# Shaping a nanobody against a bacterial glyoxalase-family protein

The surface covered by this nanobody consisted largely of β-strands, bordered by loops, on a bacterial glyoxalase/bleomycin resistance protein/dioxygenase. It presented aromatic and aliphatic side chains interspersed with serines, glutamines and charged groups.

Target sequence: MELGAFSVSLSVSNIEKSKVFYQKLGFEIVGGDQSQNWLILRNGDHSIGLFQGMFEGNIMTFNPGWSSKCQPLESYTDVRELLKEFEAQGVNIIQESISGESGPSSFSIKDPDGNSILIDQHV

Starting nanobody: QLQLVESGGGLVQAGGSMRLSCAASGSGYFLYSGWHRQAPGKQRELVAAIFSLIEFYDDSVKGRFTISRDNTKNTVYLQMNSLKVEDTAVYYCARDVFDEDGGKHYWGQGTQVTVSS

Computed backbone of the complex, before any changes:
Amino acid sequence: MELGAFSVSLSVSNIEKSKVFYQKLGFEIVGGDQSQNWLILRNGDHSIGLFQGMFEGNIMTFNPGWSSKCQPLESYTDVRELLKEFEAQGVNIIQESISGESGPSSFSIKDPDGNSILIDQHV
Amino acid sequence: QLQLVESGGGLVQAGGSMRLSCAASGSGYFLYSGWHRQAPGKQRELVAAIFSLIEFYDDSVKGRFTISRDNTKNTVYLQMNSLKVEDTAVYYCARDVFDEDGGKHYWGQGTQVTVSS
């Protein structure tokens, strides 16, 4: 069972201040639009998202079918298979958007402490 | 070359409803999809956005507008209910693709929404 690429989506109160902070840590902007209140930053294989005012709490995000460099993988565990396995293990699914037998789909879960986890397949 | 095409705009009476559509030509996955609007003499403002399972709405439209996405048609929608004269604006679709080279921003050409009293 493989979850794919990992990133953290951070809820921030001031995206400019947060951007400057993470740039001091060697992160570079690789996506998003600050005027739209979100940015994607990357340092090597480590990605974070900054989101101002869009949600509460931080979100751990996994992208089935993507490498750490967001390239499609030839072999991966499909999000629908992950969903079934997690349900079989007794994981409570909070929200889902599953369409068809293949292709992009998503679901979310919470860990025992209420931390949000998003499984977000783009392939 | 990916293009975004908005449709569904036009004239509507206050209190009415309208649905905007934004279809993408070509294949691709969109990490972010959003609707912005620009009223005469004002700056363009974010109205609603969808990022995976997360939906965002500006306070002025909460409870009235709903963003949604159909991945099989590569289309994002904005359902606008209980329209007010102040909702009059050009509405723009913005969608972002993210790959190993980073994010790419795409904007539609805009569609006019006019709400008459």
């Amino acid at each position: 069972m493989e979850l794919g690429a990992f990133s953290v989506s951070l809820s921030v109160s001031n995206i400019e201040k947060s951007k400057v902070f993470y740039q001091k840590l060697g992160f570079e902007i690789v996506g998003g639009d600050q005027s739209q209140n979100w940015l994607i930053l990357r340092n090597g294989d480590h990605s974070i998202g900054l989101f101002q005012g869009m949600f509460e709490g931080n979100i751990m995000t996994f992208n089935p079918g993507w490498s750490s460099k967001c390239q499609p993988l030839e072999s991966y565990t499909d999000v629908r298979e992950l969903l079934k396995e997690f349900e079989a293990q007794g994981v409570n699914i909070i929200q889902e958007s599953i369409s068809g037998e293949s292709g992009p789909s998503s679901f979310s879960i919470k860990d025992p402490d209420g931390n949000s986890i998003l499984i977000d397949q783009h392939v | 070359q990916l293009q975004l095409v908005e449709s569904g705009g036009g004239l509507v009476q206050a209190g009415g409803s309208m649905r905007l559509s934004c279809a993408a030509s070509g294949s691709g996955y969109f990490l972010y999809s959003g609707w912005h609007r620009q009223a005469p003499g004002k700056q363009r403002e974010l109205v609603a956005a969808i990022f995976s399972l997360i939906e965002f709405y500006d306070d002025s439209v909460k409870g009235r507008f709903t963003i949604s996405r159909d991945n099989t048609k590569n289309t994002v929608y904005l359902q606008m209910n209980s329209l007010k004269v102040e909702d009059t604006a050009v509405y723009y679709c913005a969608r972002d693709v993210f790959d190993e080279d980073g994010g790419k921003h795409y904007w539609g050409q805009g569609t006019q929404v006019t709400v008459s009293s």

In the starting design, the binding loop CDR1 lay against target Trp38 and His122. CDR2 reached target Ser106, Leu118 and Asp120, while CDR3 covered target Val30, Ile40 and Trp66. All structures and outcomes here were computed, and binding was never measured. Each variant was compared with the baseline, the best design up to that point.

## 1. S52I/L53V/I54L

The triple mutation S52I/L53V/I54L underperformed the starting design in silico. Binder Ser52 had hydrogen-bonded to target Ser106 and Asp120, while its neighbours Leu53 and Ile54 supplied hydrophobic packing. Isoleucine has no hydroxyl to make those bonds, a plausible cost, but the variant could not be placed reliably and the three effects could not be separated.

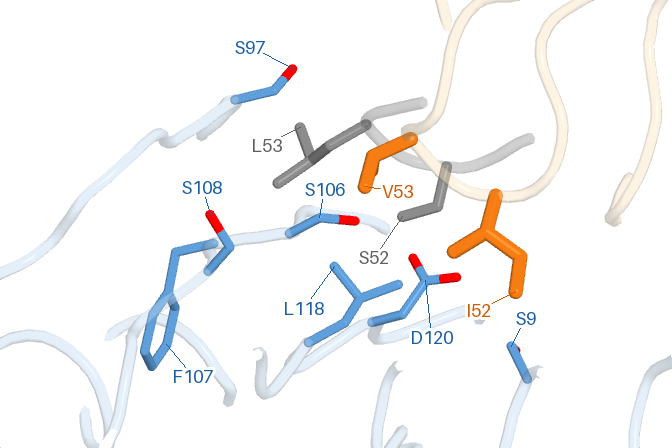
L53V and S52I overlaid on the earlier pose near target Ser106, Leu118 and Asp120, with old side chains gray, new ones orange and target residues blue. The close-ups each come from a single predicted structure, whose polar contacts are dashed; a bond that most other predictions lack is treated as absent in the text.

## 2. Y29G

Y29G was predicted to bind better and became the baseline. In CDR1, Tyr29 had rested against target Pro104 and His122 and hydrogen-bonded to Asp120. Glycine exchanged these contacts for a backbone-to-backbone hydrogen bond with target His122. Its small size and flexibility may have let the main chain approach more closely.

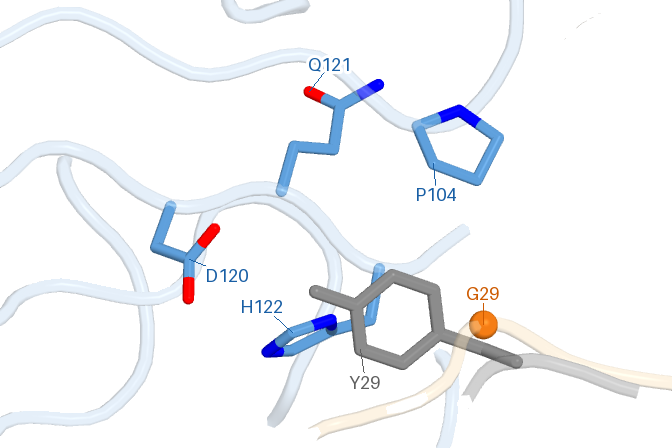
Y29G beside target Pro104, Asp120 and His122.

## 3. G103L

Predicted affinity decreased with G103L. In CDR3, Gly103 had formed a main-chain hydrogen bond with target Val30, whereas leucine leaned on target Gly31. Binder Phe98 also lost contact with target Val30 and Ile40, although binder Ile54 gained target Ile59. A side chain here probably disturbed the close fit of the loop against the strand.

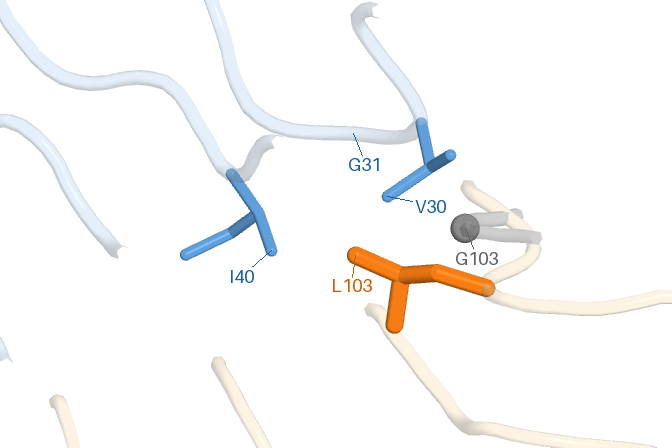
G103L with target Val30, Gly31 and Ile40.

## 4. Y32Q/L53Q/F98Y

Y32Q/L53Q/F98Y brought a large predicted loss. Binder Tyr32 had touched target Gln36 and Trp38, binder Leu53 a patch including target Phe107 and Leu118, and binder Phe98 the area around target Ile40 and Trp66. Polar groups are costly to bury without partners, which may have mattered, but there was no dependable model of the new contacts.

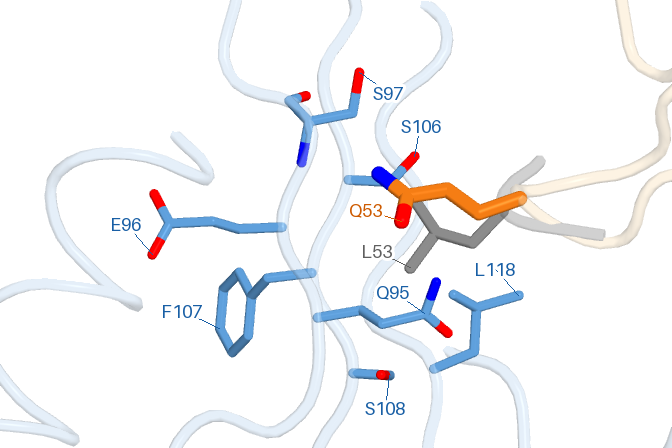
L53Q superimposed on the earlier pose, among target Gln95, Ser97, Phe107 and Leu118.

## 5. I54R/F98V/G102L

The variant I54R/F98V/G102L was predicted to bind far worse. It put a charge where binder Ile54 had met target Phe55, shortened the side chain facing target Ile40 and Trp66, and added bulk where binder Gly102 had grazed target Val30. Its position on the target was uncertain, leaving the cause unresolved.

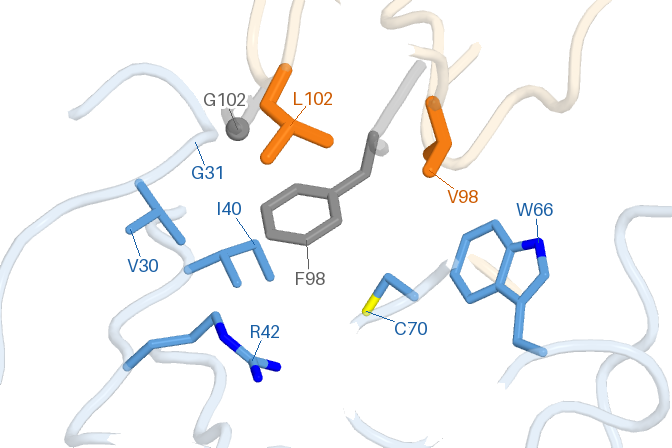
F98V and G102L mapped onto the earlier pose near target Val30, Ile40, Trp66 and Cys70.

## 6. Y32L/S52L/G102V

Together, Y32L/S52L/G102V were predicted to destabilize the complex severely. The binder lost an aromatic ring beside target Trp38 and the hydroxyl that had bonded to target Ser106 and Asp120, and acquired a branched side chain near target Val30. No trustworthy arrangement emerged, though the result fitted a preference for serine at binder position 52.

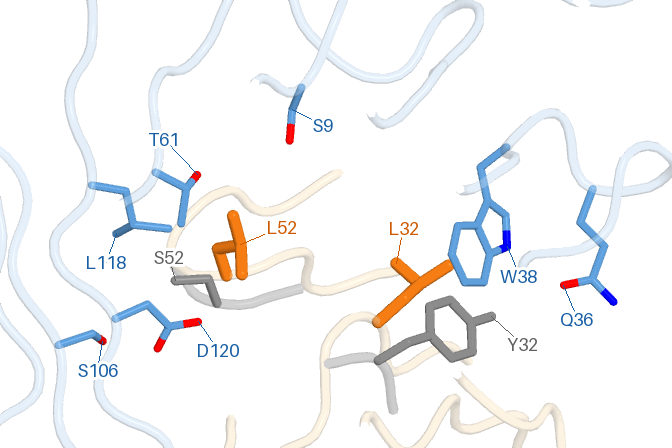
S52L and Y32L with target Gln36, Trp38, Ser106 and Asp120.

## 7. S52I/E100N

Predicted affinity fell sharply with S52I/E100N. Binder Glu100 had hydrogen-bonded to target Gln71, and whether asparagine could do so was unclear because the binding geometry was unreliable. As in variants 1 and 6, a hydrophobic residue replaced binder Ser52. The recurring losses suggested that this site needed a small hydrogen-bonding group, although Ser52 was never mutated alone.

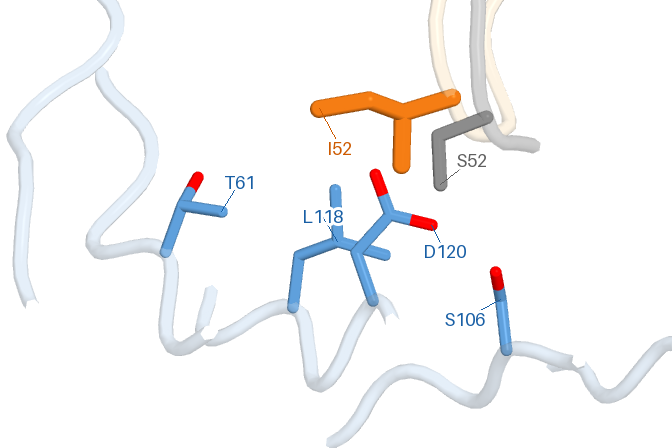
S52I placed on the earlier pose beside target Thr61, Ser106, Leu118 and Asp120.

## 8. F51L/F98Y

F51L/F98Y underperformed the baseline in silico. Leucine at binder position 51 preserved the contact with the target's own Phe51. Binder Tyr98 kept most of the earlier packing, reached target Gly31 and hydrogen-bonded to target Arg42. These contacts did not explain the loss, and they showed that an added hydrogen bond need not improve a prediction.

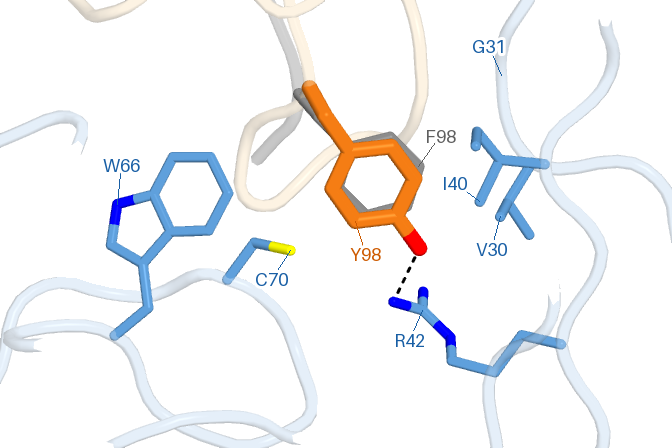
F98Y among target Val30, Ile40, Arg42, Trp66 and Cys70.

## 9. Y32F/L53T

A large predicted loss followed Y32F/L53T. The first mutation removed only a hydroxyl near target Gln36 and Trp38. The second put a short, polar residue where leucine had spanned target Gln95, Phe107 and Leu118. Poorer packing there would fit variants 1 and 4, but the complex could not be modelled with confidence and neither mutation was isolated.

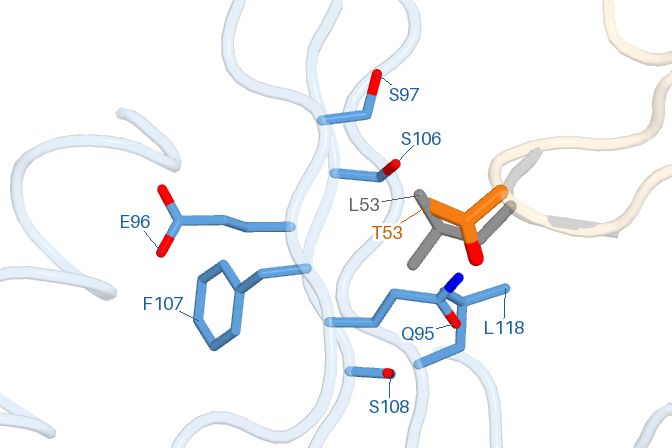
L53T with target Gln95, Ser97, Phe107 and Leu118.

## 10. Y32M/F98L

Y32M/F98L outperformed the baseline by a wide margin in silico, and both mutations were carried forward. Binder Met32 retained the tyrosine's contacts with target Gln36 and Trp38 and extended to target Phe51 and Met54, perhaps because a flexible, nonpolar chain fitted between them better than a rigid ring.

Binder Leu98 kept target Ile40 and Cys70 but gave up Val30, Arg42 and Trp66. Elsewhere, the backbone of binder Gly34 bonded to target Gln36, and binder Leu46 met target Gln36 and Asn37. The credit belonged to the pair, since neither mutation was tried separately.

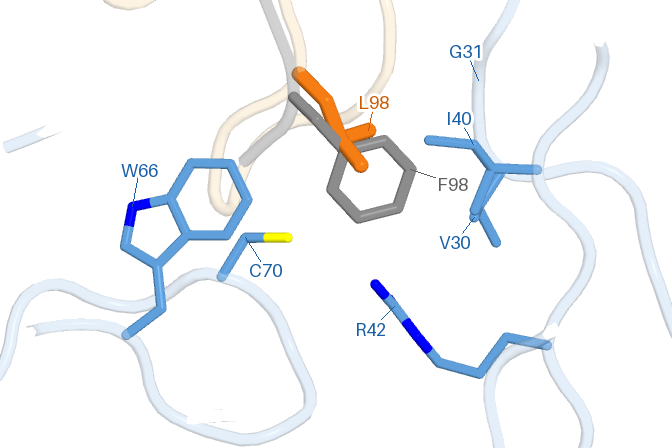
F98L beside target Ile40, Arg42, Trp66 and Cys70.

## 11. L31Y/E55P/H105K

Predicted affinity increased with L31Y/E55P/H105K, making it the new baseline. Binder Tyr31 added target Ile40 to the leucine's contacts with Trp38, Trp66 and His122. Binder Lys105 gave up the histidine's hydrogen bond to the target Gly32 backbone and formed a salt bridge with Asp33. Binder Pro55, like the glutamate before it, only brushed target Met54.

Binder Phe51 gained target Ser9 and Phe55, and the bond from binder Gly29 to target His122, absent in the preceding baseline, returned. Some contacts with target Gln36 disappeared. The larger ring and the charge pairing were both plausible contributors to the gain.

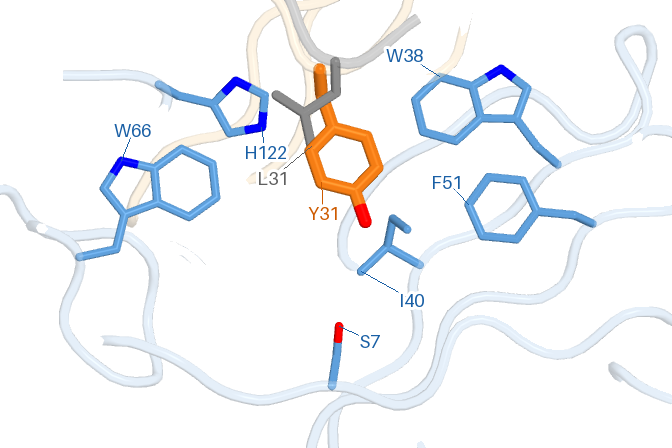
L31Y among target Trp38, Ile40, Trp66 and His122.

## 12. F30L/G103S

F30L/G103S was predicted to bind worse. Binder Ser103 maintained the main-chain bond with target Val30, touched Gly31 and bonded to the Gly32 backbone. Binder position 30, previously in marginal contact with target His122, now made a backbone hydrogen bond to it, while binder Gly29 lost its own. That exchange, or the loss of glycine's flexibility in CDR3, may have outweighed the additions.

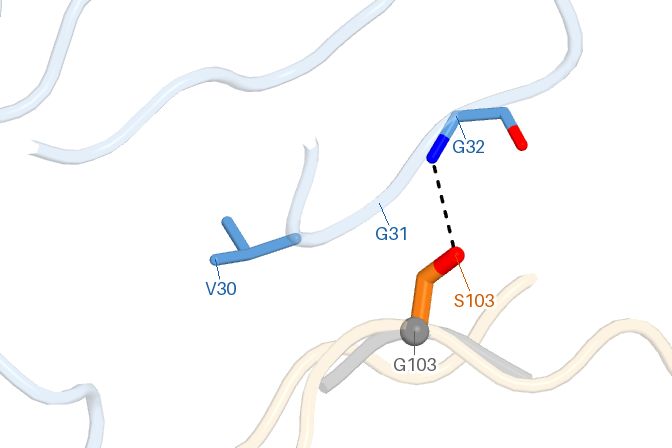
G103S alongside target Val30, Gly31 and Gly32.

## 13. G29H/L98K/E100D

The combination G29H/L98K/E100D underperformed heavily in silico. Binder His29 lay against target Trp66, His122 and Val123 but lacked the glycine's backbone bond. Binder Lys98 kept only target Cys70, losing Ile40 and Trp66, and the shorter binder Asp100 scarcely reached target Gln71. A charge on a hydrophobic patch was a likely penalty, though any of the three mutations could have contributed.

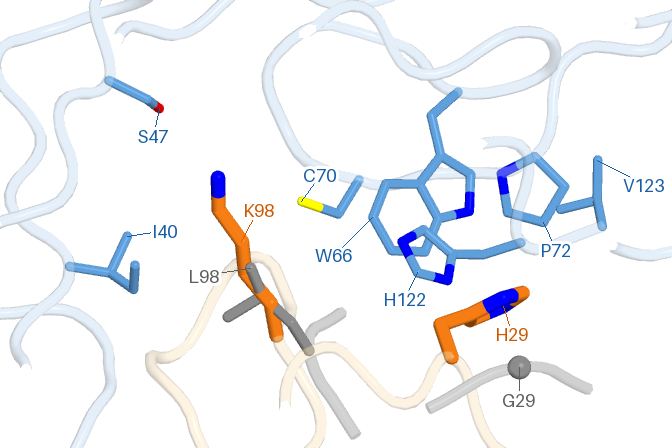
L98K and G29H with target Ile40, Trp66, Cys70 and His122.

## 14. D96I

D96I alone was predicted to destabilize the complex strongly. Both aspartate and isoleucine at this CDR3 position touched target Trp38, and the differences lay elsewhere. Binder Gly29 lost its bond to target His122, and binder Tyr31 lost target Trp66 and His122. A new backbone bond from binder Phe30 to target His122 and extra CDR2 packing against target Ile59 did not compensate. The aspartate may therefore have helped to position CDR1 indirectly.

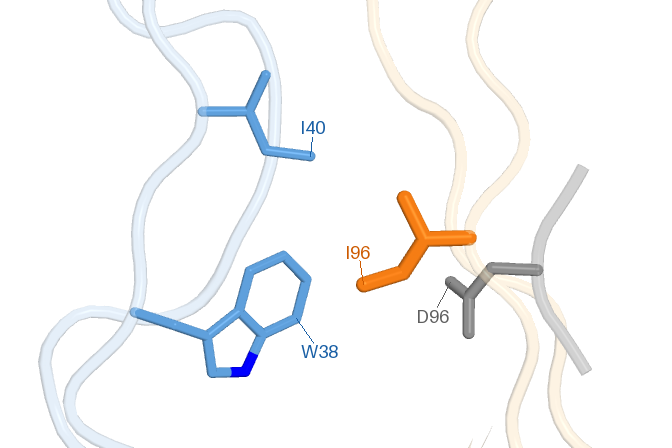
D96I next to target Trp38 and Ile40.

## 15. F30Y

F30Y produced a predicted loss. Binder Phe30 had only skimmed target His122, whereas Tyr30 bonded to it through the backbone. Meanwhile, binder Leu98 lost contact with target Trp66, suggesting that even an added hydroxyl in CDR1 could alter the fit of another loop.

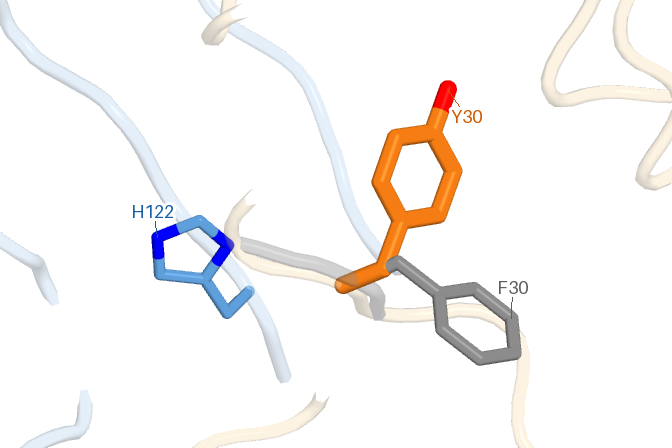
F30Y near target His122.

## 16. F30Y/Y31F/D99G

With F30Y/Y31F/D99G, predicted affinity decreased. Binder Tyr30 again made its backbone bond to target His122. Binder Phe31 held target Trp38 and Ile40 but traded Trp66 and His122 for target Phe51, while binder position 99 stayed at the fringe of target Lys69 and Cys70. Because F30Y had underperformed alone, the effect of the other two mutations remained uncertain.

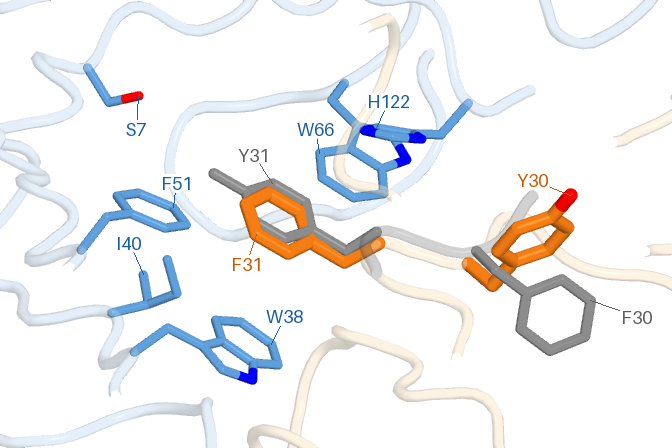
Y31F and F30Y with target Trp38, Ile40, Phe51, Trp66 and His122.

## What the predictions favored

The best design was variant 11, which carried Y29G/L31Y/Y32M/E55P/F98L/H105K relative to the start. It was predicted to bind far better than the starting nanobody, and its interface was modelled with confidence.

Final nanobody: QLQLVESGGGLVQAGGSMRLSCAASGSGGFYMSGWHRQAPGKQRELVAAIFSLIPFYDDSVKGRFTISRDNTKNTVYLQMNSLKVEDTAVYYCARDVLDEDGGKKYWGQGTQVTVSS

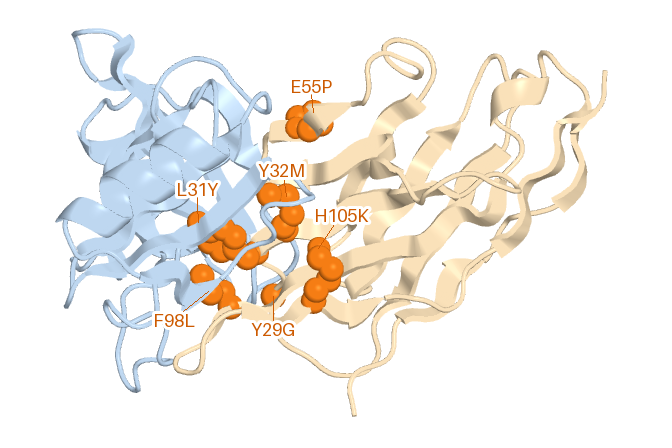
The whole final complex, with the target pale blue, the binder pale orange and side chains that differ from the start as orange spheres.

The predictions favored well-fitted cover of the target's hydrophobic patches. Aromatic Tyr31 and flexible Met32 of the binder shared target Trp38, binder Leu98 covered target Ile40, Trp66 and Cys70, and binder Leu53 lay across target Phe107 and Leu118. Binder Phe51, Ile54 and Phe56 added nonpolar contacts around target Met54 and Phe55. The evidence for these choices came from combined mutations or from the modelled contacts alone.

Among polar residues, the favored binder had Ser52 bonded to target Ser106 and Asp120, Lys105 paired with target Asp33, and Glu100 against target Gln71. Single mutations gave the clearest guidance: glycine was preferred at binder positions 29 and 103, where the backbone bonded to target His122 and Val30 respectively, as were aspartate over isoleucine at 96 and phenylalanine over tyrosine at 30.

The predictions disfavored variants with side chains at those two glycine sites, a bulky hydrophobic residue at binder position 52, a shorter or polar residue at 53, or a charge at 98. Extra contacts were no guarantee of a predicted gain, particularly when they came at the expense of backbone pairing or of packing against target Trp66.